Designing a minibinder against HigB

An aspartate sits on a helix of the endoribonuclease HigB from Proteus vulgaris, its acidic side chain close to a nonpolar patch formed by a phenylalanine and the N-terminal methionine. This surface and its surroundings were the site for a 79-residue minibinder. All structures here were predicted, and every outcome came from scoring those models, with nothing measured.

Target sequence: MIKSFKHKGLKLLFEKGVTSGVPAQDVDRINDRLQAIDTATEIGELNRQIYKLHPLKGDREGYWSITVRANWRITFQFINGDAYILNYEDYH

Starting binder: QEKVDLFVLLRFMYRALQKRAKKKGISRETLHKLFAKAKEKLKAIKAENGGDLNSVDATIEVEVEGNEFSVSIEELKKQ

In silico complex, binder last:
Amino acid sequence: MIKSFKHKGLKLLFEKGVTSGVPAQDVDRINDRLQAIDTATEIGELNRQIYKLHPLKGDREGYWSITVRANWRITFQFINGDAYILNYEDYH
Amino acid sequence: QEKVDLFVLLRFMYRALQKRAKKKGISRETLHKLFAKAKEKLKAIKAENGGDLNSVDATIEVEVEGNEFSVSIEELKKQ
């Protein structure tokens, strides 16, 4: 289950369906990925080719990334079936 | 050749379960428990049929804490 957010726009979209905090073109893809993260019990369930699931390194060790569009990603910690500190970010 | 994908069926199943949970006032925690059980049953059905869900006509029934959920694979394929 999703337990916490860093990104306020993701939180508003997930909890209230408010779209103003994310790019309009990404709403459907973000909702798809949020649902997948929320329902996953194991990290391997997020290993879809279009998500490009991978762990982050360095300062972000312990975080995972899934791609939404181009360089835009949802990042999160995943611990015992729960997801924390969800962020939506441009990654170069 | 178009094949029915487990991920797609799980997506449709979760949407159906969310709609039921909203109508019945089922908690988010109970919703996730129901979905986890239903997911394991769908995986088992897939394994029993050689990984192919295209010709399967089975009903998934699960219960958690007096809350019931039922959906057929045929219904899920129509989404």
């Amino acid at each position: 289950m999703i337990k916490s957010f860093k990104h306020k726009g993701l939180k508003l979209l997930f909890e209230k369906g408010v779209t103003s905090g994310v790019p309009a073109q990404d709403v459907d893809r973000i909702n798809d990925r949020l649902q997948a993260i929320d329902t996953a019990t194991e990290i391997g369930e997020l290993n879809r080719q279009i998500y490009k699931l991978h762990p982050l390194k360095g300062d972000r060790e312990g975080y995972w990334s899934i791609t939404v569009r181009a360089n835009w990603r949802i990042t999160f910690q995943f611990i015992n079936g729960d997801a924390y500190i969800l962020n939506y970010e441009d990654y170069h | 050749q178009e094949k029915v994908d487990l991920f797609v069926l799980l997506r449709f199943m979760y949407r159906a379960l969310q709609k039921r949970a909203k109508k019945k006032g089922i908690s988010r925690e109970t919703l996730h428990k129901l979905f986890a059980k239903a997911k394991e049953k769908l995986k088992a059905i897939k394994a029993e049929n050689g990984g192919d869900l295209n010709s399967v006509d089975a009903t998934i029934e699960v219960e958690v804490e007096g809350n019931e959920f039922s959906v057929s694979i045929e219904e899920l394929k129509k989404q």

The binder met HigB with two helices. On helix 1, F7 lay against target R48 and Y51, Y14 rested on target Q35 and T39, and R11 formed a salt bridge with target D32. On helix 2, R28 and H32 engaged target M1 and D38, F35 covered target T39, and K39 paired with target E45. Each candidate was made from the best design so far and compared with it.

The first candidate, E2P+Q18R, scored level with the start. Binder position 2, in a loop, had no lasting contact as either residue. On helix 1, Q18 had only grazed target Q35, and arginine found no steady partner. Elsewhere, binder E29 gained a salt bridge to target K3 while binder H32 came off target T39. Neither mutation was kept.

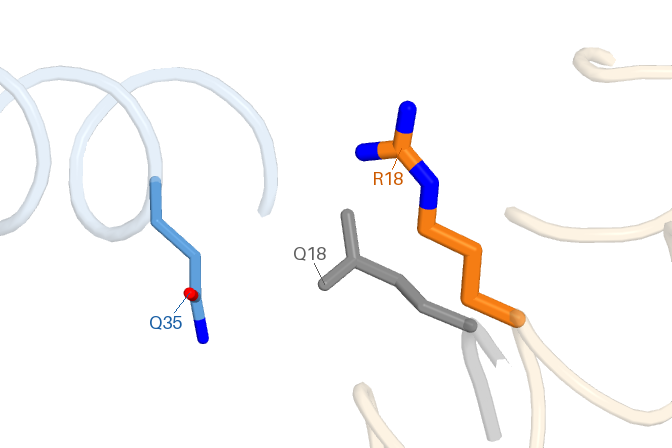
Q18R is shown near target Q35, with the old side chain gray, the new one orange and target residues blue. These views use one predicted model apiece and draw its polar contacts as dashes; a bond that most other predictions lack is treated as absent in the text.

R11L+R28Y+A36L was predicted to improve binding. Binder R11 had paired with target D32 but also sat near the like charge of target R48, whereas leucine lay against target Q35 and A36. On helix 2, tyrosine preserved the packing of R28 against target M1 and F14 and replaced its salt bridge to D38 with a hydrogen bond. Binder L36 merely brushed target T41. New salt bridges joined binder D5 to target R48 and binder R15 to target D32, although binder H32 lost some contact. Relief of charge repulsion and an aromatic ring on the nonpolar patch are plausible reasons, but no mutation was isolated. All three were carried forward.

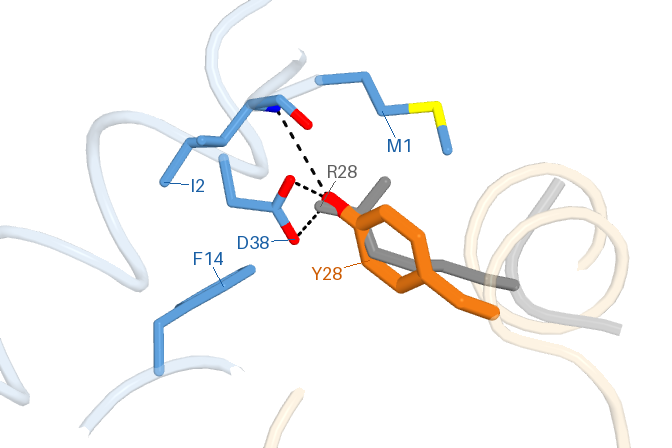
R28Y is shown among target M1, I2, F14 and D38.

With Q18R+K39L+S70T, the modelled interface deteriorated sharply. The binder could no longer be placed reliably, so only the old contacts offer clues. Binder K39 had hydrogen-bonded to target T41 and the backbone of T39 and paired with E45, none of which a leucine side chain can do. Binder Q18 had by now been hydrogen-bonding to target Q35, so its loss may also have mattered. S70, on a binder strand, had no contact.

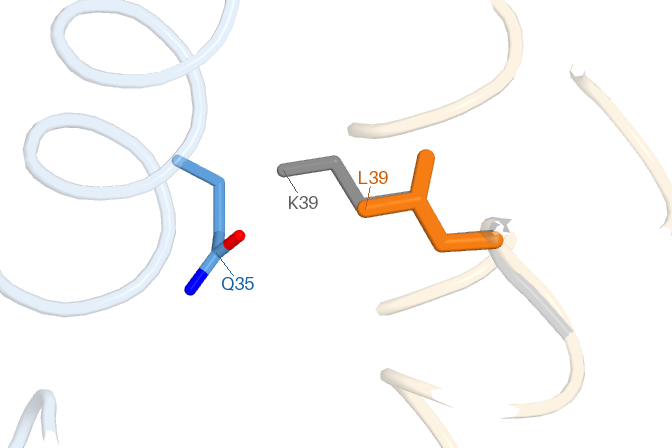
K39L is shown on superimposed binders, with target Q35.

Q18R alone scored far below the best design so far. The glutamine's hydrogen bond to target Q35 gave way to a salt bridge with target D28, and the binder docked differently. The longer, charged side chain may have favored a competing arrangement, a reminder that a new salt bridge need not mean a better interface.

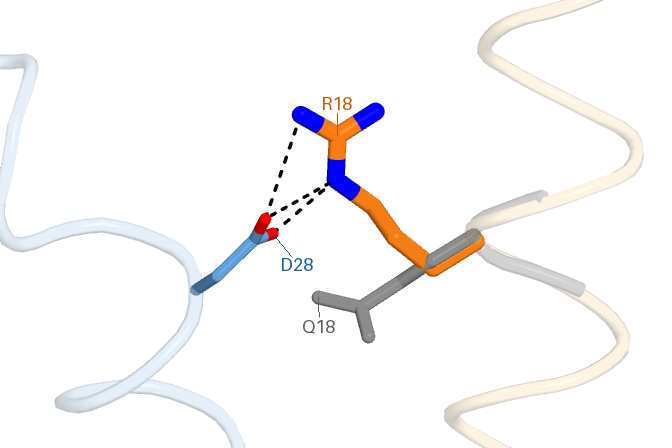
Q18R is shown on superimposed binders, with target D28.

F7Y+Y14F+F35N was inferior by the score. In an altered pose, binder residue 7 left target A36, R48 and Y51 for T39, A40 and E45. Binder residue 14, stripped of its hydroxyl, lost its hydrogen bond to target D38 and lay against N31 and Q35. On helix 2, N35 hydrogen-bonded to target Q35, where the phenylalanine had covered T39. Any of these aromatic positions could have contributed.

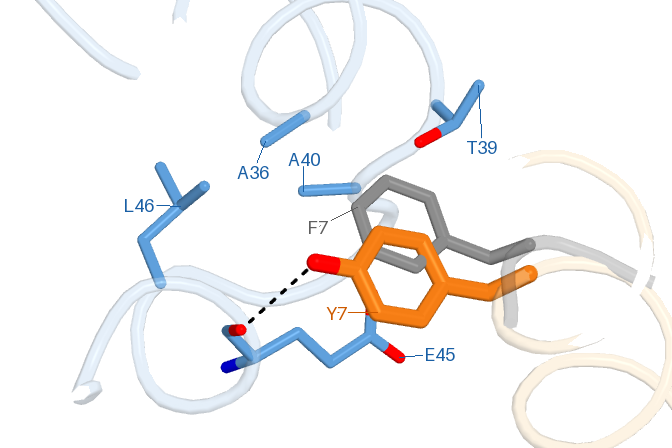
F7Y is shown on superimposed binders, with target A36, T39, A40 and E45.

F7W+Y14Q+E29V was predicted to impair binding severely, and no dependable pose emerged. Tryptophan may have been too bulky for the place F7 held by target A36, R48 and Y51, while glutamine removed the ring that had lain across target Q35, D38 and T39. Binder E29, on helix 2, had touched target M1, so that change cannot be excused either.

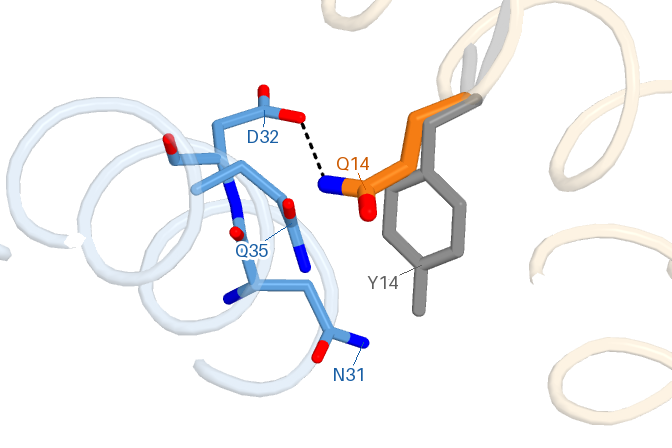
Y14Q is shown on superimposed binders, with target N31, D32 and Q35.

K3P+L34N scored far below the best design so far. Neither binder position, 3 in a loop or 34 in helix 2, held a target contact before or after, yet the pose changed. Contacts do not explain this, though asparagine suits helices poorly and might have unsettled the binder's fold.

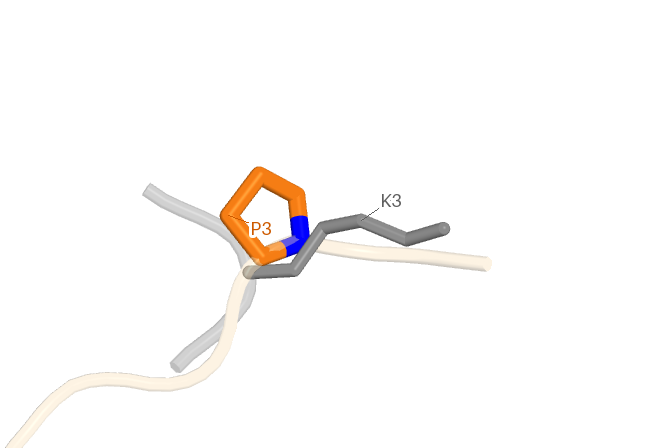
K3P is shown on superimposed binders, with no target residue near enough to draw.

Under E2P+L31M+E48A, the modelled interface deteriorated greatly. The binder took another pose, although its loop residue 2 and helix 2 residues 31 and 48 made no steady contact with HigB in either version. The cause was presumably indirect and cannot be assigned to one mutation.

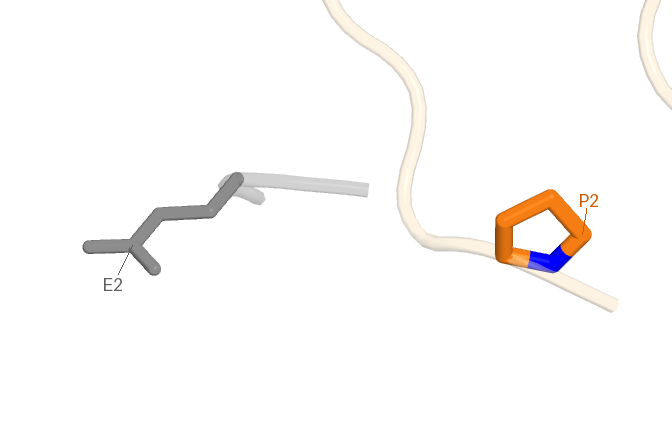
E2P is shown on superimposed binders, with no target residue in drawing range.

F7Y+Y14F was predicted to impair binding. The pose shifted, with the new binder Y7 hydrogen-bonding to target D32 and Y51. The phenylalanine at binder position 14 gave up target Q35, D38 and T39 and only skimmed D28 and N31. Thus adding a hydroxyl to one ring and removing it from another was unfavorable even with binder F35 intact, though the two effects were not separated.

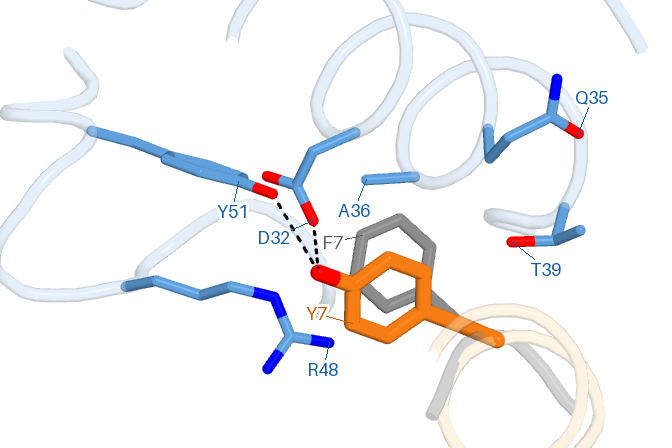
F7Y is shown on superimposed binders, with target D32, Q35, A36, R48 and Y51.

L11V+S55G was markedly inferior by the score, and the binder's placement became uncertain. Binder L11 had rested on target Q35 and A36. Valine is shorter and less comfortable in a helix, so it may have failed to fill that space. Glycine at binder position 55, away from the target, could also have loosened its loop.

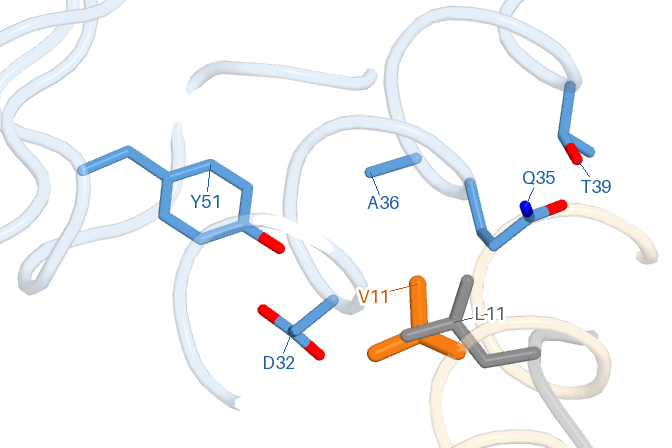
L11V is shown with target D32, Q35, A36, T39 and Y51.

F12K scored far above the best design so far and was carried forward. Neither phenylalanine nor lysine at this helix 1 position made a steady target contact, so the gain belongs to this mutation but has no explanation in the contacts. Exchanging a large hydrophobic group for a charged one may have favored the modelled fold or discouraged other ways of docking.

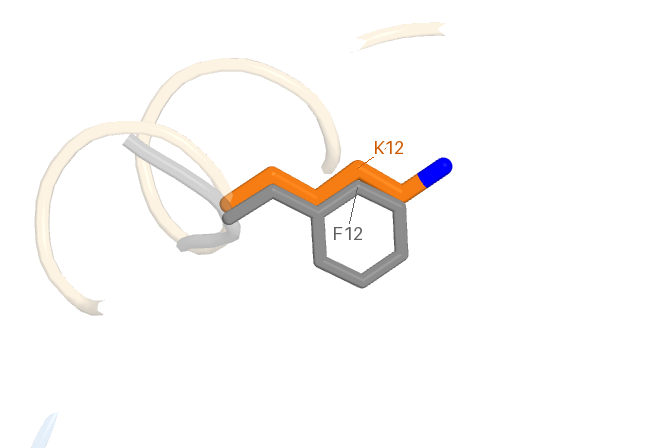
F12K is shown with no target residue close enough to draw.

Q18R+D52N left predicted binding essentially unchanged and was not kept. Binder residue 18 traded its hydrogen bond to target Q35 for one to the backbone of target F14, perhaps an even exchange, and binder R15 stopped packing against Q35. Binder loop position 52 stayed clear of the target.

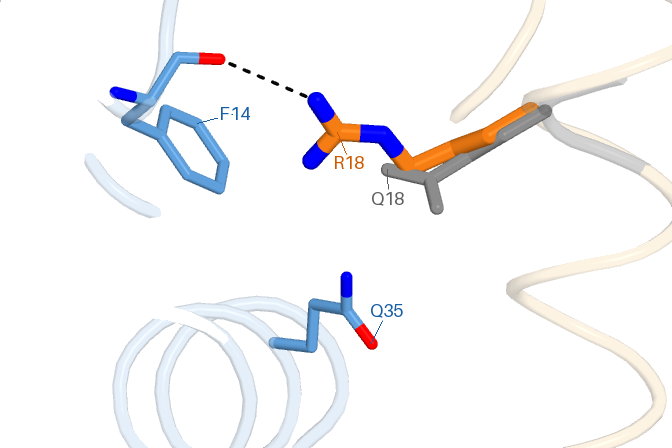
Q18R is shown with target F14 and Q35.

With Q18R+K46E, the modelled interface improved, and both mutations were carried forward. Binder R18 again reached the backbone of target F14 in place of Q35, and binder R15 again lost its packing there. Position 46, on helix 2, had no contact with either charge. Since the contact changes matched those of the previous candidate, they do not explain the gain. A longer-range charge effect from K46E is possible, but it was never tried alone. Q18R had been very costly by itself before F12K, so its effect seems to depend on the surrounding sequence.

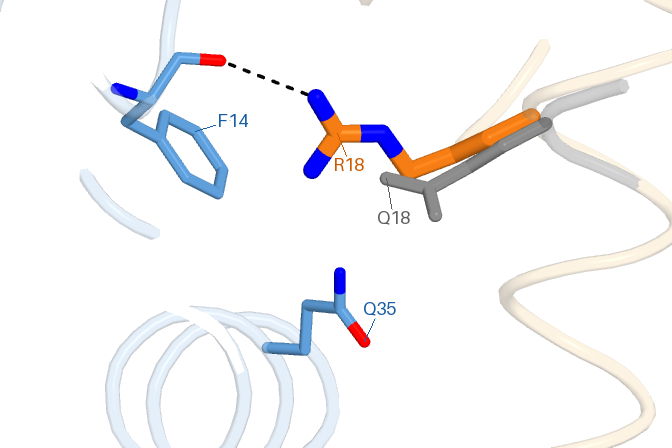
Q18R is shown beside target F14 and Q35.

Y14N was predicted to impair binding greatly. Asparagine still hydrogen-bonded to target D38, and also to T39, but the tyrosine's packing across Q35, D38 and T39 was gone. Along helix 1, F7 lost target Y51, L11 lost target Q35, and R15 lost its salt bridge to target D32. This single mutation suggests that the ring helped seat the whole helix, a job that hydrogen bonds alone could not do.

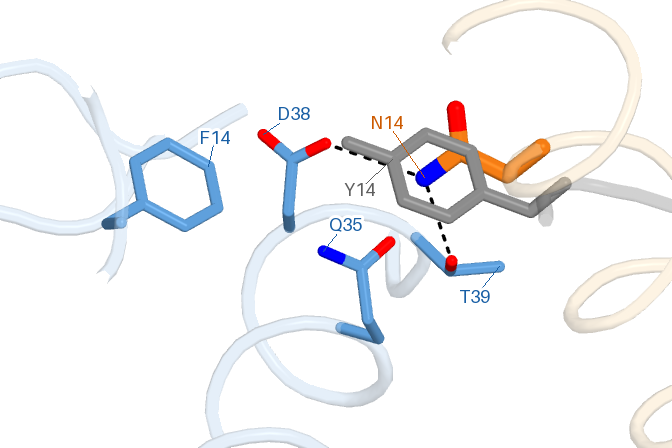
Y14N is shown with target F14, Q35, D38 and T39.

A16Q scored about the same as the best design so far and was dropped. This helix 1 position had no steady partner on HigB before or after. Binder Y28 picked up a hydrogen bond to the backbone of target I2, without evident benefit.

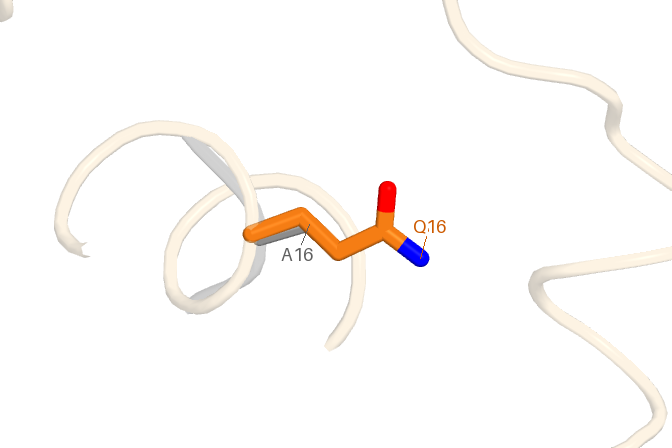
A16Q is shown with no target residue near enough to include.

F7Q+Y14L+F35N was inferior by the score. In a changed pose, binder Q7 hydrogen-bonded to target T39 and the backbone of A36 but lacked the ring's contacts with R48 and Y51. Binder L14 retained only target Q35, and binder N35 left target T39 for a glancing contact with N31. Smaller side chains probably could not replace the broad surfaces of the rings.

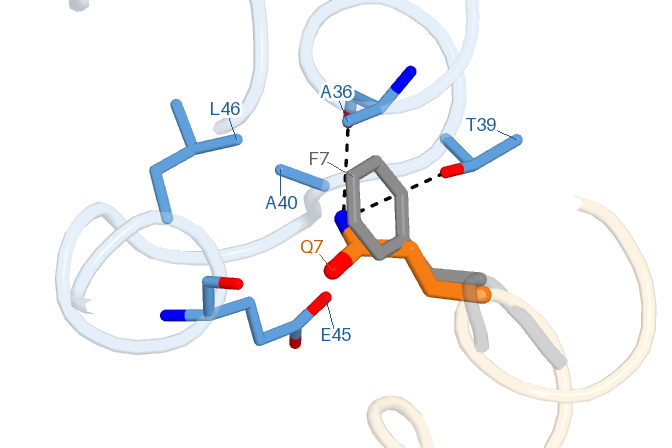
F7Q is shown on superimposed binders, with target A36, T39, A40 and E45.

After Y14T+R15Y+K39T, the modelled interface deteriorated drastically, leaving no trustworthy pose. Binder Y14 had hydrogen-bonded to target D38, while binder R15 and K39 had paired with target D32 and E45. Removing the partners of these acidic residues together probably explains the result, although the share of each is unknown.

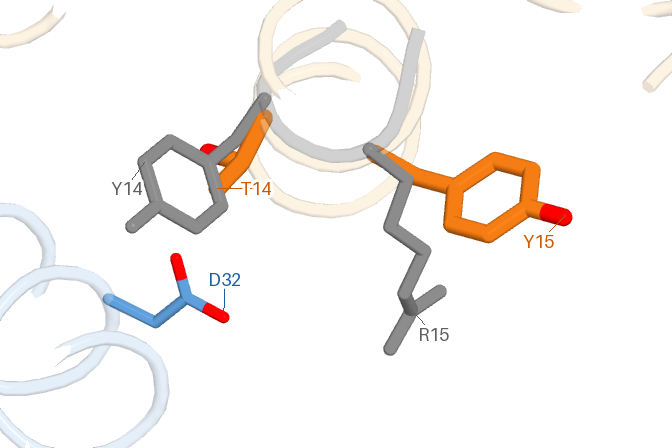
Y14T and R15Y are shown on superimposed binders, with target D32.

R15H+Y28H+F35S scored far below the best design so far. Binder H28 reproduced the tyrosine's contacts with target M1, F14 and D38. However, binder H15 lost the salt bridge to target D32 and hardly reached Q35, and binder S35 scarcely met target T39. Binder F7, H32 and K39 also shed contacts, while L11 and R18 gained some. The shortened side chains at 15 and 35 are the likelier causes, though neither was isolated.

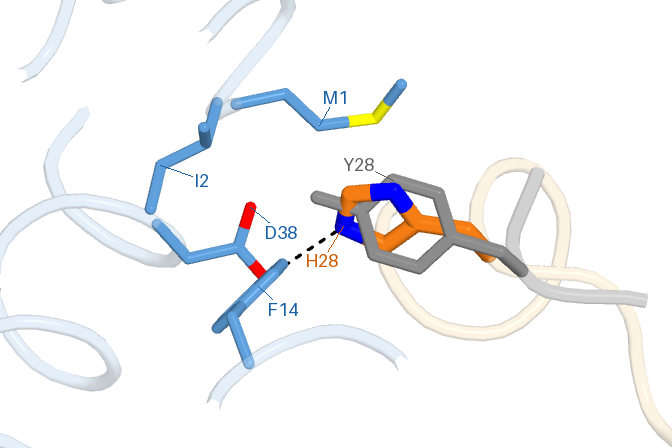
Y28H is shown among target M1, I2, F14 and D38.

M13A+S55K was predicted to impair binding. Neither binder position, 13 on helix 1 or 55 in a loop, held a target contact in either form. Binder Y28 gained the same hydrogen bond to the backbone of target I2 seen with A16Q, so contacts leave the decline unexplained. The methionine may have supported the binder's own packing.

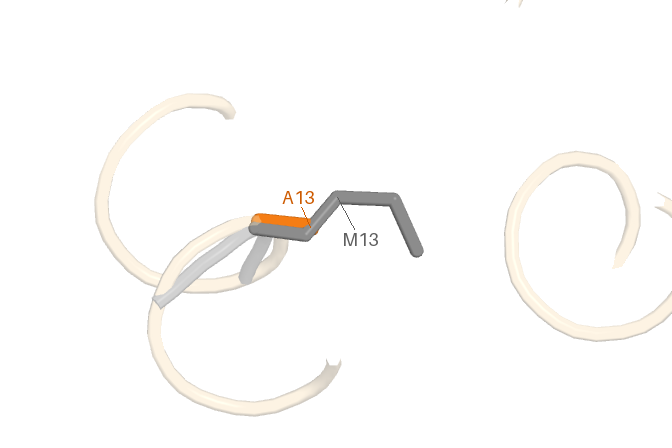
M13A is shown with no target residue close enough to appear.

The overall best design was therefore the candidate that added Q18R+K46E. It carried R11L+F12K+Q18R+R28Y+A36L+K46E, scored far above the start, and had a confidently predicted interface.

Final binder: QEKVDLFVLLLKMYRALRKRAKKKGISYETLHKLFLKAKEKLKAIEAENGGDLNSVDATIEVEVEGNEFSVSIEELKKQ

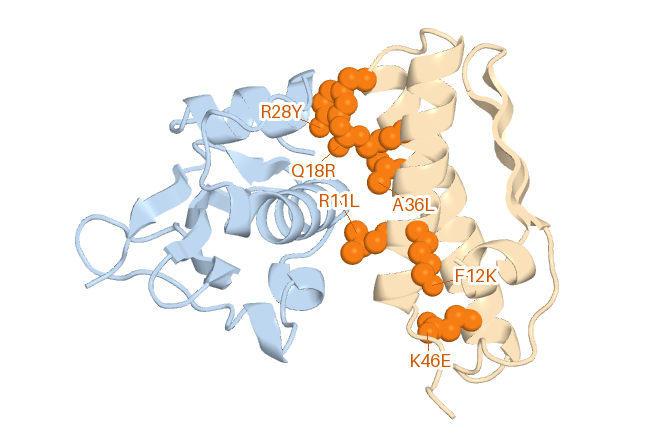
The whole final complex is shown with the target pale blue, the binder pale orange and the side chains that differ from the start as orange spheres.

Against HigB, the predictions favor a binder that covers the target helix around Q35, A36, D38 and T39 with large, mostly nonpolar side chains. On binder helix 1, that means phenylalanine at 7 against target A36, R48 and Y51, leucine at 11 against Q35 and A36, and tyrosine at 14, supplying both a ring and a hydrogen bond to D38. On helix 2, it means tyrosine at 28 over target M1, F14 and D38, histidine at 32 by M1 and the D38 backbone, and phenylalanine at 35 on T39. The evidence is most direct for binder Y14, since the others were changed only in combination or not at all.

Around that center, the predictions favor complementary charges: binder D5 opposite target R48, R15 opposite D32, and K39 opposite E45. They also prefer lysine to phenylalanine at binder position 12, and accept arginine at 18 only in some sequences. They disfavor variants that shrink the interface rings, shift the hydroxyl from binder position 14 to 7, or remove the basic partners of the target's acids. Candidates that replaced binder M13, L31 or L34 also scored lower, so a position without target contacts should not be assumed free to change.